# Nanobody variants against a bacterial GIY-YIG domain-containing protein

Target, a bacterial GIY-YIG domain-containing protein: MDAKRSVYVLQSAVDATRYYTGLTSNVAARRAAHNAGQCTHTASGRPWKVIVILKFLDEDRALRFERYLKSGSGCAFAKRHFR

Starting nanobody, numbered sequentially rather than by an antibody scheme: QVQLQESGGGLVQAGGSLRLSCAAAGRTISTYNVGWFRQAPGKEREFVGTMSSSGGRTYYADSVKGRFIISRDNAKNTVYLQMNSLKPEDTAVYYCAAFRNSRGSSVPEFYWGQGTQVTVSS

Predicted complex (target, then binder):
């Protein structure tokens, strides 16, 4: 199985109410970048742990799902099912 | 387009040291974040350490903190991993990576080298 992109959700280890949703071709590498302070949105909540990974074989579907999770209805879904 | 090639791997006794090099071609890596990852047989590739493009921020996995040091020489377009106090559990193929502070679906998001084998004997 040849996943092209993953939608991932991080939870802050220092503030368990903070979550971050992203899209990447490599979750381990991108989490490391967040924890290195290389992204302004996540720098204050370091360190971050991965709580959800959704691997998509189709990049367009991954992009659409990430966009959905960042919408109002997607945020409600994520609160109910991922958090 | 960045092409990365690791070198400097080999066999070393526990407690020893090695210095890995990652030579970049195609573009300067001075504007990229760089990182080192490793993969033991039958395991997932795991994070070792990363350094920001500015060189001011480094971050290491707990298992290597205090023993491994990332550095870069932008004039030589090369990234290094100094590995000290090596342990048998450090045995793996080591990969370097270059990437930008992207949150989008840029392609390619990461540039990877082909890897270099490090074997630490007890």
């Amino acid at each position: 199985m040849d996943a092209k992109r993953s939608v991932y959700v991080l939870q802050s280890a220092v503030d368990a109410t903070r979550y971050y949703t992203g899209l990447t071709s490599n979750v381990a590498a991108r989490r490391a970048a967040h924890n290195a302070g290389q992204c302004t949105h996540t720098a204050s909540g370091r360190p971050w742990k991965v709580i959800v990974i959704l691997k998509f074989l189709d990049e367009d579907r991954a992009l659409r799902f990430e966009r959905y999770l960042k919408s109002g209805s997607g945020c409600a879904f994520a609160k109910r099912h991922f958090r | 387009q960045v092409q990365l090639q690791e070198s400097g791997g080999g066999l070393v006794q526990a407690g020893g040291s090695l210095r890995l090099s990652c030579a970049a071609a195609g573009r300067t890596i001075s504007t990229y974040n760089v990182g080192w990852f490793r993969q033991a047989p039958g395991k997932e590739r795991e994070f070792v350490g990363t350094m920001s493009s500015s060189g001011g921020r480094t971050y290491y996995a707990d298992s290597v903190k205090g023993r491994f040091i990332i550095s870069r020489d932008n004039a030589k377009n090369t990234v290094y991993l100094q590995m000290n106090s090596l342990k048998p559990e450090d045995t793996a193929v080591y990969y370097c990576a270059a990437f930008r502070n992207s949150r989008g679906s840029s392609v390619p998001e990461f540039y990877w080298g082909q890897g270099t084998q490090v074997t630490v004997s007890s």

None of these binders was made or assayed, so all structures and binding effects are predictions.

1. R57K+R100T leaves the modelled interface about as good as that of the starting design, which remains the template. In CDR2, R57 rests against target G37, whereas K57 lies near the like charge of target R46. In CDR3, the backbone hydrogen bond from R100 to target R30 gives way to a glancing contact. New packing by binder F99 on target Q38 and binder E109 on target R30 may offset this.

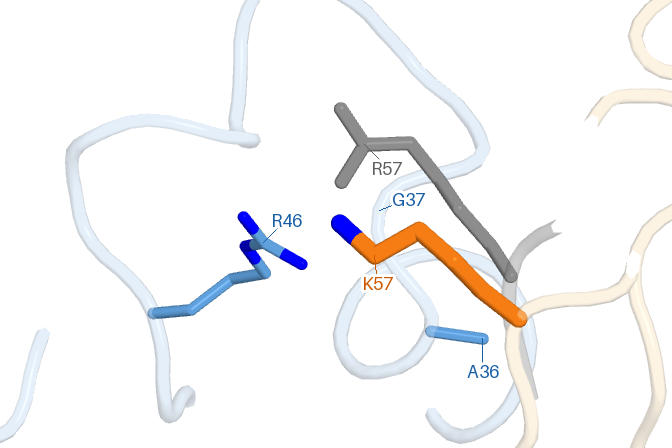
R57K near target A36, G37 and R46, with the old side chain gray, the new one orange and target residues blue. Here and below, any dashes link polar atoms that lie close in one sampled model; the text goes by what most predictions agree on, which may be fewer bonds.

2. V107D underperforms in silico and is dropped. V107, in CDR3, has no consistent contact with the target, and the variant cannot be placed reliably, so contacts do not explain the loss.

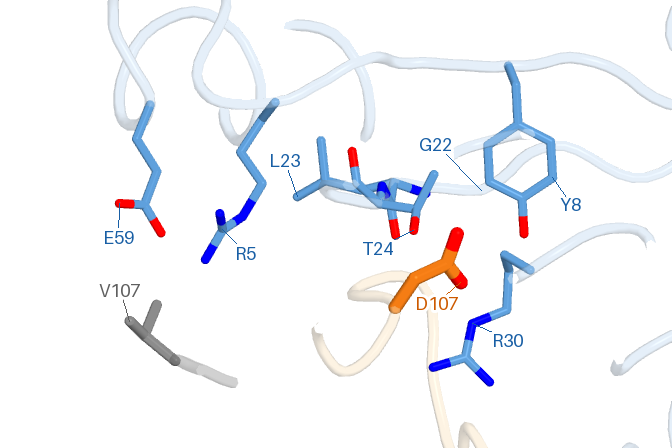
V107D laid onto the template's pose, with target residues including Y8, T24, R30 and E59.

3. S102M is expected to leave affinity essentially unchanged and is not kept. S102, in CDR3, only grazes target R30, and methionine only grazes target K4. Binder F99 and P108 gain packing on target Q38 and M1, respectively, to no net benefit.

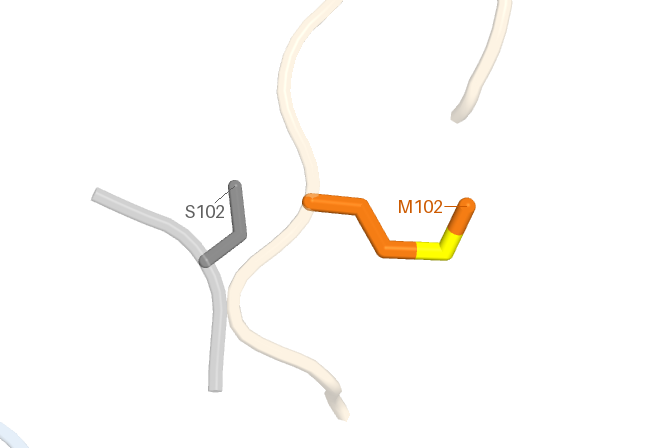
S102M with the old binder laid onto the new pose and no target residue close enough to draw.

4. S102V is expected to reduce affinity sharply and is discarded. Serine's light contact with target R30 seems too little to account for the loss of a credible pose. Since methionine is tolerated here, valine's branching next to the backbone, which restricts loop conformations, is a likelier cause than hydrophobicity.

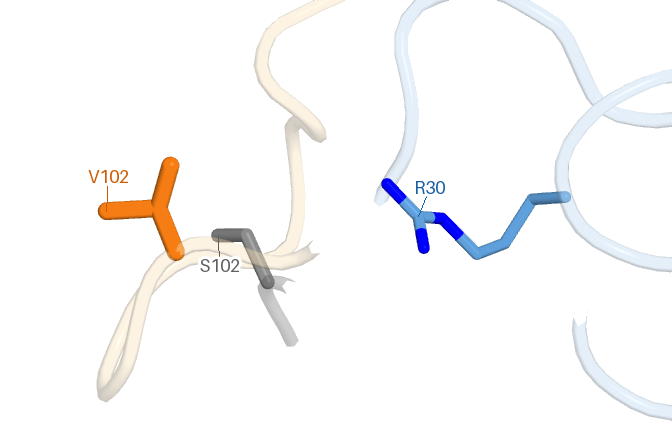
S102V laid onto the template's pose, beside target R30.

5. T28S performs on a par with the template in silico and is not adopted. Neither side chain at this CDR1 position engages the target consistently, so removing a methyl group probably matters little.

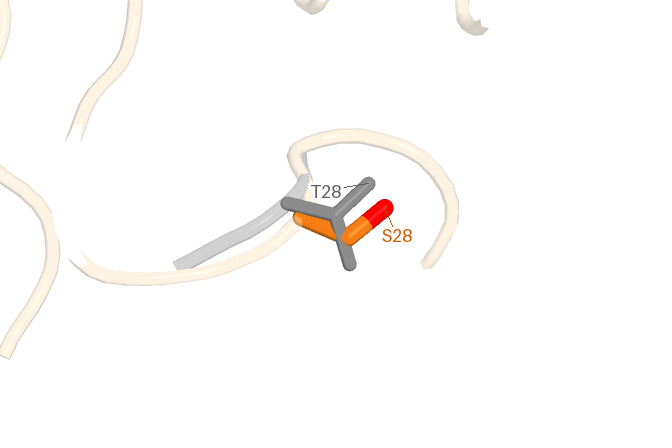
T28S, with no target residue close enough to draw.

6. With S102D, the modelled interface holds level and the template stands. Aspartate could in principle pair with target R30, but it merely brushes that residue, as serine does.

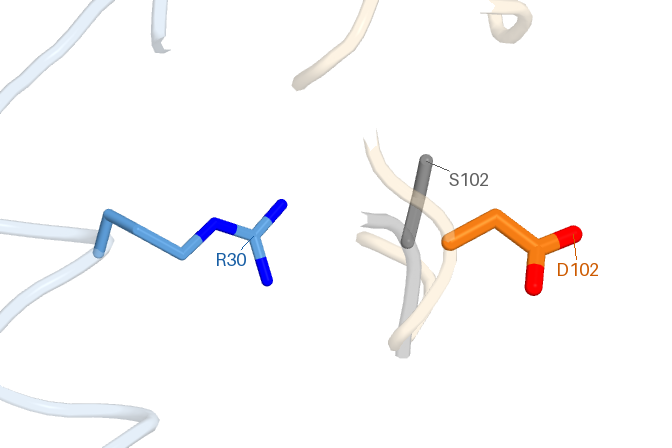
S102D beside target R30.

7. V107E is expected to be a much weaker binder and is rejected. It replaces a valine with no lasting target contact and yields no dependable pose. Both acidic replacements at 107 thus do poorly in this template, perhaps because the charge is badly accommodated in this loop arrangement.

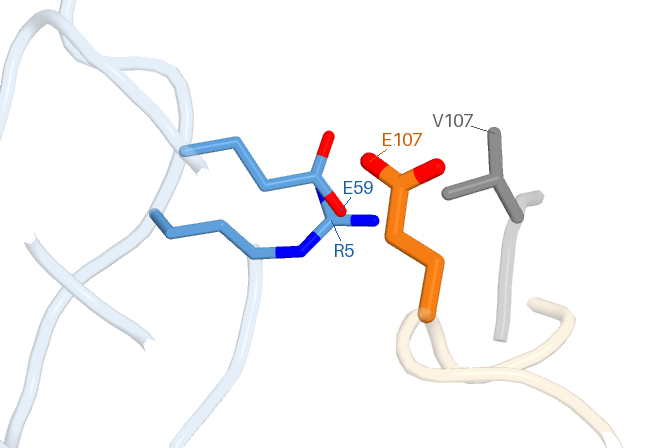
V107E laid onto the template's pose, near target R5 and E59.

8. With R57V+E109Q, the modelled interface deteriorates severely, and the pair is dropped. Binder R57 touches target G37, while E109, in CDR3, hydrogen-bonds to target T24 and S25 and forms a salt bridge with R30. Glutamine cannot keep that charge pairing, a plausible reason why no reliable pose emerges, though R57V may contribute.

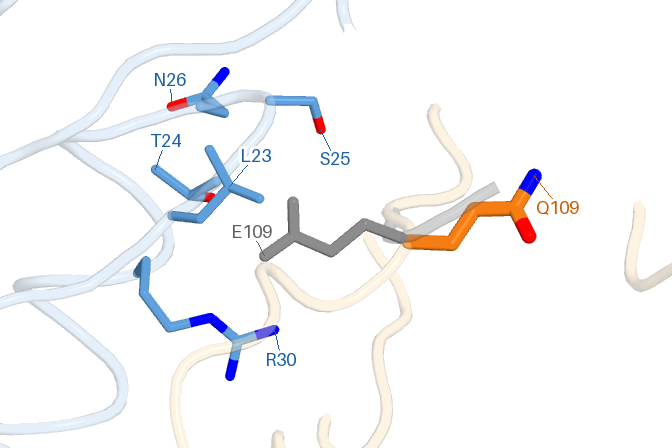
E109Q laid onto the template's pose, with target L23, T24, S25, N26 and R30.

9. M51K+S102R underperforms heavily in silico and is set aside, with its placement unresolved. M51, in CDR2, and S102 have only marginal contacts, with target Q38 and R30 respectively. Arginine might be repelled by R30, or lysine might disturb the nanobody's own packing; the two effects cannot be separated.

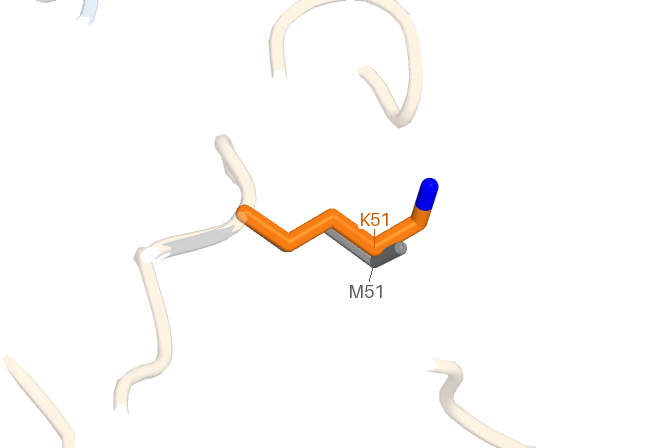
M51K laid onto the template's pose, with no target residue close enough to draw.

10. R103Q+F110E is expected to reduce affinity greatly and is not retained. Within CDR3, R103 only skims target L23 and E66, but F110 lies against target N26 and the helix residues A29 and R30. The variant has no trustworthy pose. Exchanging an aromatic ring for a carboxylate against a partly nonpolar surface is the likelier cause, although neither edit is tried alone.

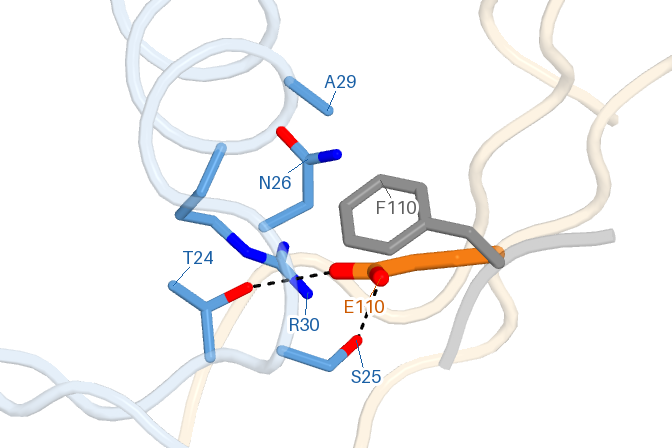
F110E with target T24, S25, N26, A29 and R30.

11. N33T+E109H is expected to be a far weaker binder, and the template is unchanged. N33, in CDR1, hydrogen-bonds to and rests on target Q38, which the shorter threonine may not reach. Histidine at 109, like glutamine, lacks the negative charge that pairs with target R30. Either change could explain why the variant finds no convincing pose.

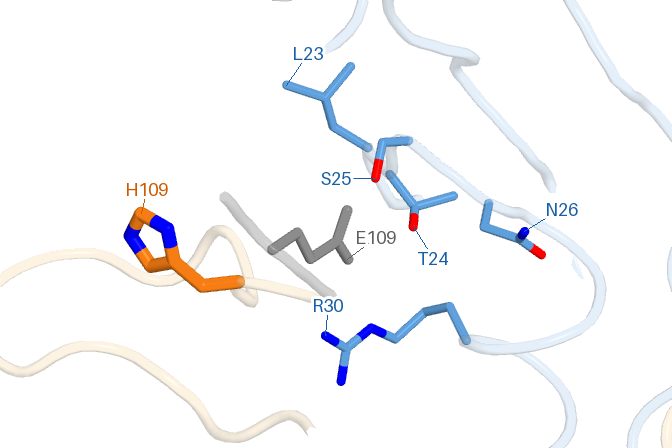
E109H laid onto the template's pose, with target L23, T24, S25, N26 and R30.

12. With F99H+V107D, the modelled interface improves, and this variant becomes the template. The pose shifts. In CDR3, F99 packs against target A33, whereas the polar ring of H99 both contacts and hydrogen-bonds to target Q38. D107, replacing an unengaged valine, forms a salt bridge with target R30 and lies against it, with a hydrogen bond to Y8 and a backbone hydrogen bond to K4. Binder S52 gains a hydrogen bond to target Q38, and binder S102 pairs backbone to backbone with Q38 and touches C39. Binder E109 loses its hydrogen bonds to target T24 and S25. Because V107D alone underperforms, the aspartate appears useful only in the new arrangement; F99H is never tried by itself.

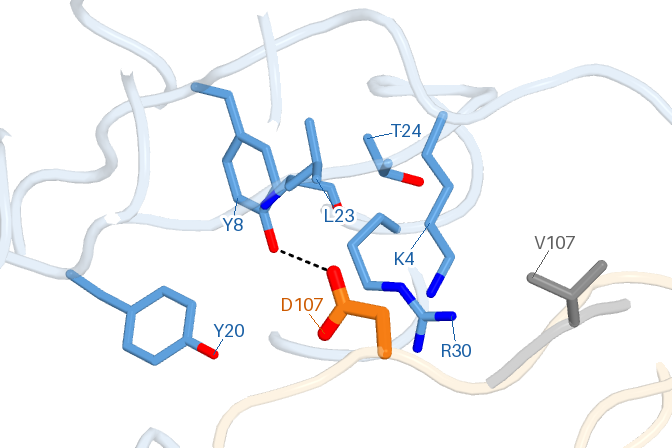
V107D with the old binder laid onto the new pose, showing target K4, Y8, Y20, L23, T24 and R30.

13. N33I+S105H underperforms the new template by a wide margin in silico and is discarded. Binder N33 now simply packs against target Q38, and S105, in CDR3, grazes target E66 and K70. No reliable pose is obtained. Branched, nonpolar isoleucine may fit badly among the polar groups around Q38, or histidine may be too bulky at 105.

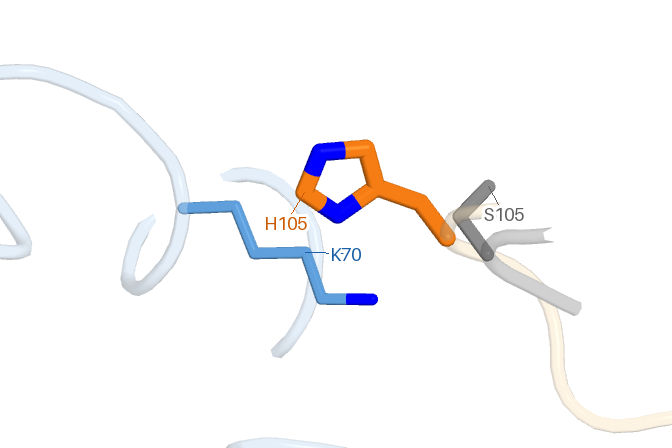
S105H near target K70.

14. M51N+S106Y is expected to enhance affinity and becomes the template. Asparagine at 51 brushes target Q38 just as methionine does, and neither serine nor tyrosine at 106, in CDR3, makes a persistent target contact. The contacts do not explain the gain. An effect on loop shape is possible, but neither edit can be credited individually.

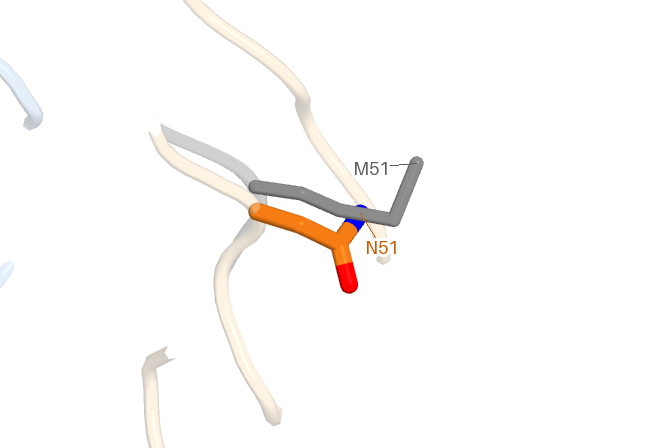
M51N, with no target residue close enough to draw.

15. With Y59R+N101I, the modelled interface deteriorates drastically, and neither edit is kept. Y59, in CDR2, covers A36 on the target helix, while N101, in CDR3, has slight contact with target Q38. The variant's placement is uncertain. Arginine would remove the aromatic cover and might bring positive charge toward target R46, while isoleucine could strain CDR3.

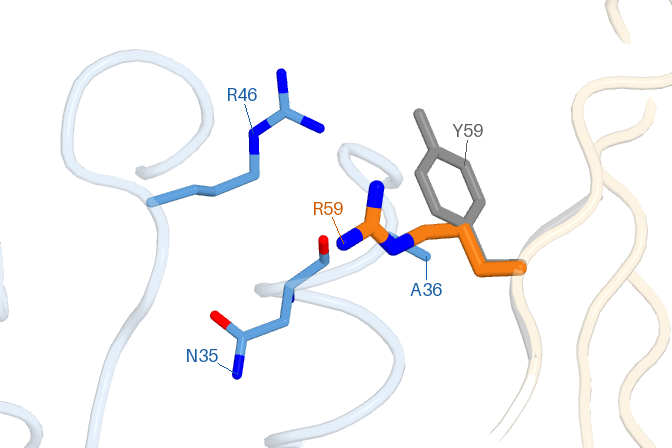
Y59R laid onto the template's pose, with target N35, A36 and R46.

16. N33T+S52D is expected to reduce affinity substantially and is rejected. Both original residues engage target Q38, N33 by packing and S52, in CDR2, through a hydrogen bond. Aspartate ordinarily cannot donate a hydrogen bond as serine can, which may help explain the lack of a settled pose. Every variant edited at 33 fares very poorly, but each carries another edit as well.

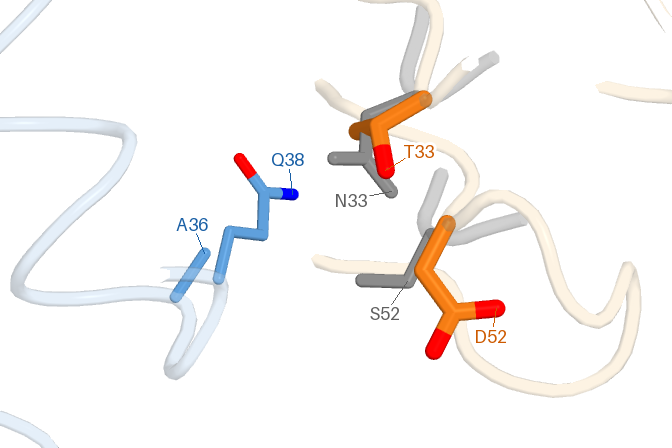
N33T+S52D with target A36 and Q38.

17. S102M is expected to be a stronger binder than the current template and replaces it. S102 already makes backbone-to-backbone hydrogen bonds with target Q38 and T40 and touches C39. Methionine preserves these and extends the packing to target Y20 and R30. Binder D107 adjusts, giving up its hydrogen bond to target Y8 and its packing on R30, while settling against K4 and T24 and hydrogen-bonding to T24. The same edit is neutral in variant 3, which suggests that the shifted pose gives this long, flexible side chain a surface to fill.

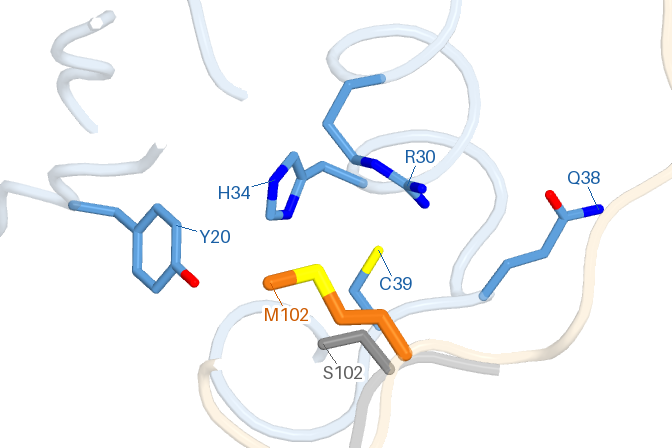
S102M with target Y20, R30, H34, Q38 and C39.

18. N101Q underperforms in silico and is not carried forward. Where asparagine only grazes target Q38, the longer glutamine packs against it and hydrogen-bonds to its backbone, and binder M102 adds contacts with target H34 and Q38. However, binder D107 loses its packing on target K4 and T24 and its hydrogen bond to T24, regaining the one to Y8. The local gain may come at the expense of a better seat for D107.

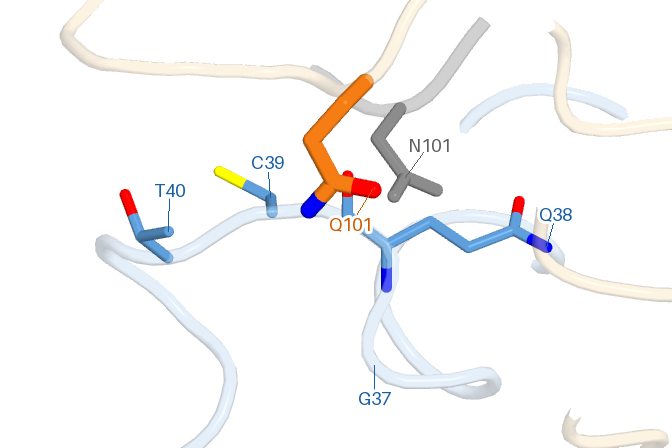
N101Q with target G37, Q38, C39 and T40.

The best design overall is variant 17, which carries M51N+F99H+S102M+S106Y+V107D. It far outperforms the starting design in silico, although its predicted interface is only moderately confident.

Final sequence: QVQLQESGGGLVQAGGSLRLSCAAAGRTISTYNVGWFRQAPGKEREFVGTNSSSGGRTYYADSVKGRFIISRDNAKNTVYLQMNSLKPEDTAVYYCAAHRNMRGSYDPEFYWGQGTQVTVSS

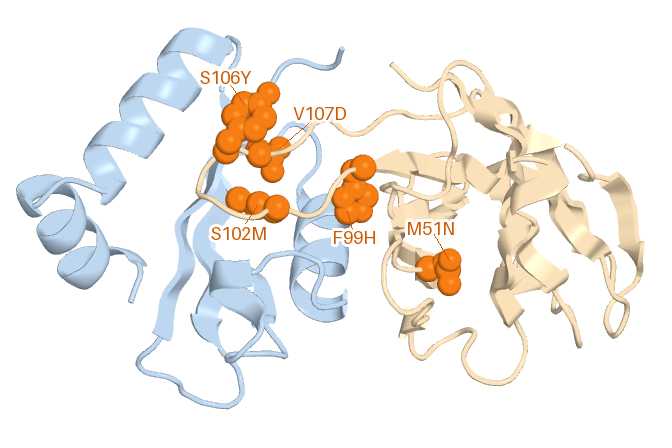
The final complex, with the target pale blue, the binder pale orange and side chains that differ from the start as orange spheres.

The predictions favor a binder that engages target Q38 and R30 while covering the neighboring helix. Around Q38, they favor polar side chains: hydrogen-bonding T50, S52 and H99, with N33 packed alongside. At R30, they favor an acidic partner, supplied by E109 in the starting pose and by D107 in the final one, where the aspartate also contacts target K4, L23 and T24. In that final pose, binder position 102 suits a long, unbranched hydrophobic side chain that lies against target Y20, R30 and C39 while its backbone bonds to Q38 and T40.

The alanine-rich target helix is covered by aromatic binder residues: framework F37 and W112 on A29, framework F47 on A32, Y59 on N35 and A36, and F110 on A29 and R30. N51 and Y106 are favored as a pair, for reasons the contacts leave open.

The predictions disfavor glutamine at binder position 101 and, in the starting template, valine at 102 or an acid at 107 on its own. With less certainty, since these edits come in pairs, they also argue against replacing N33, putting charge at 51, 52, 59 or 110, and removing the charge of E109 while it pairs with target R30.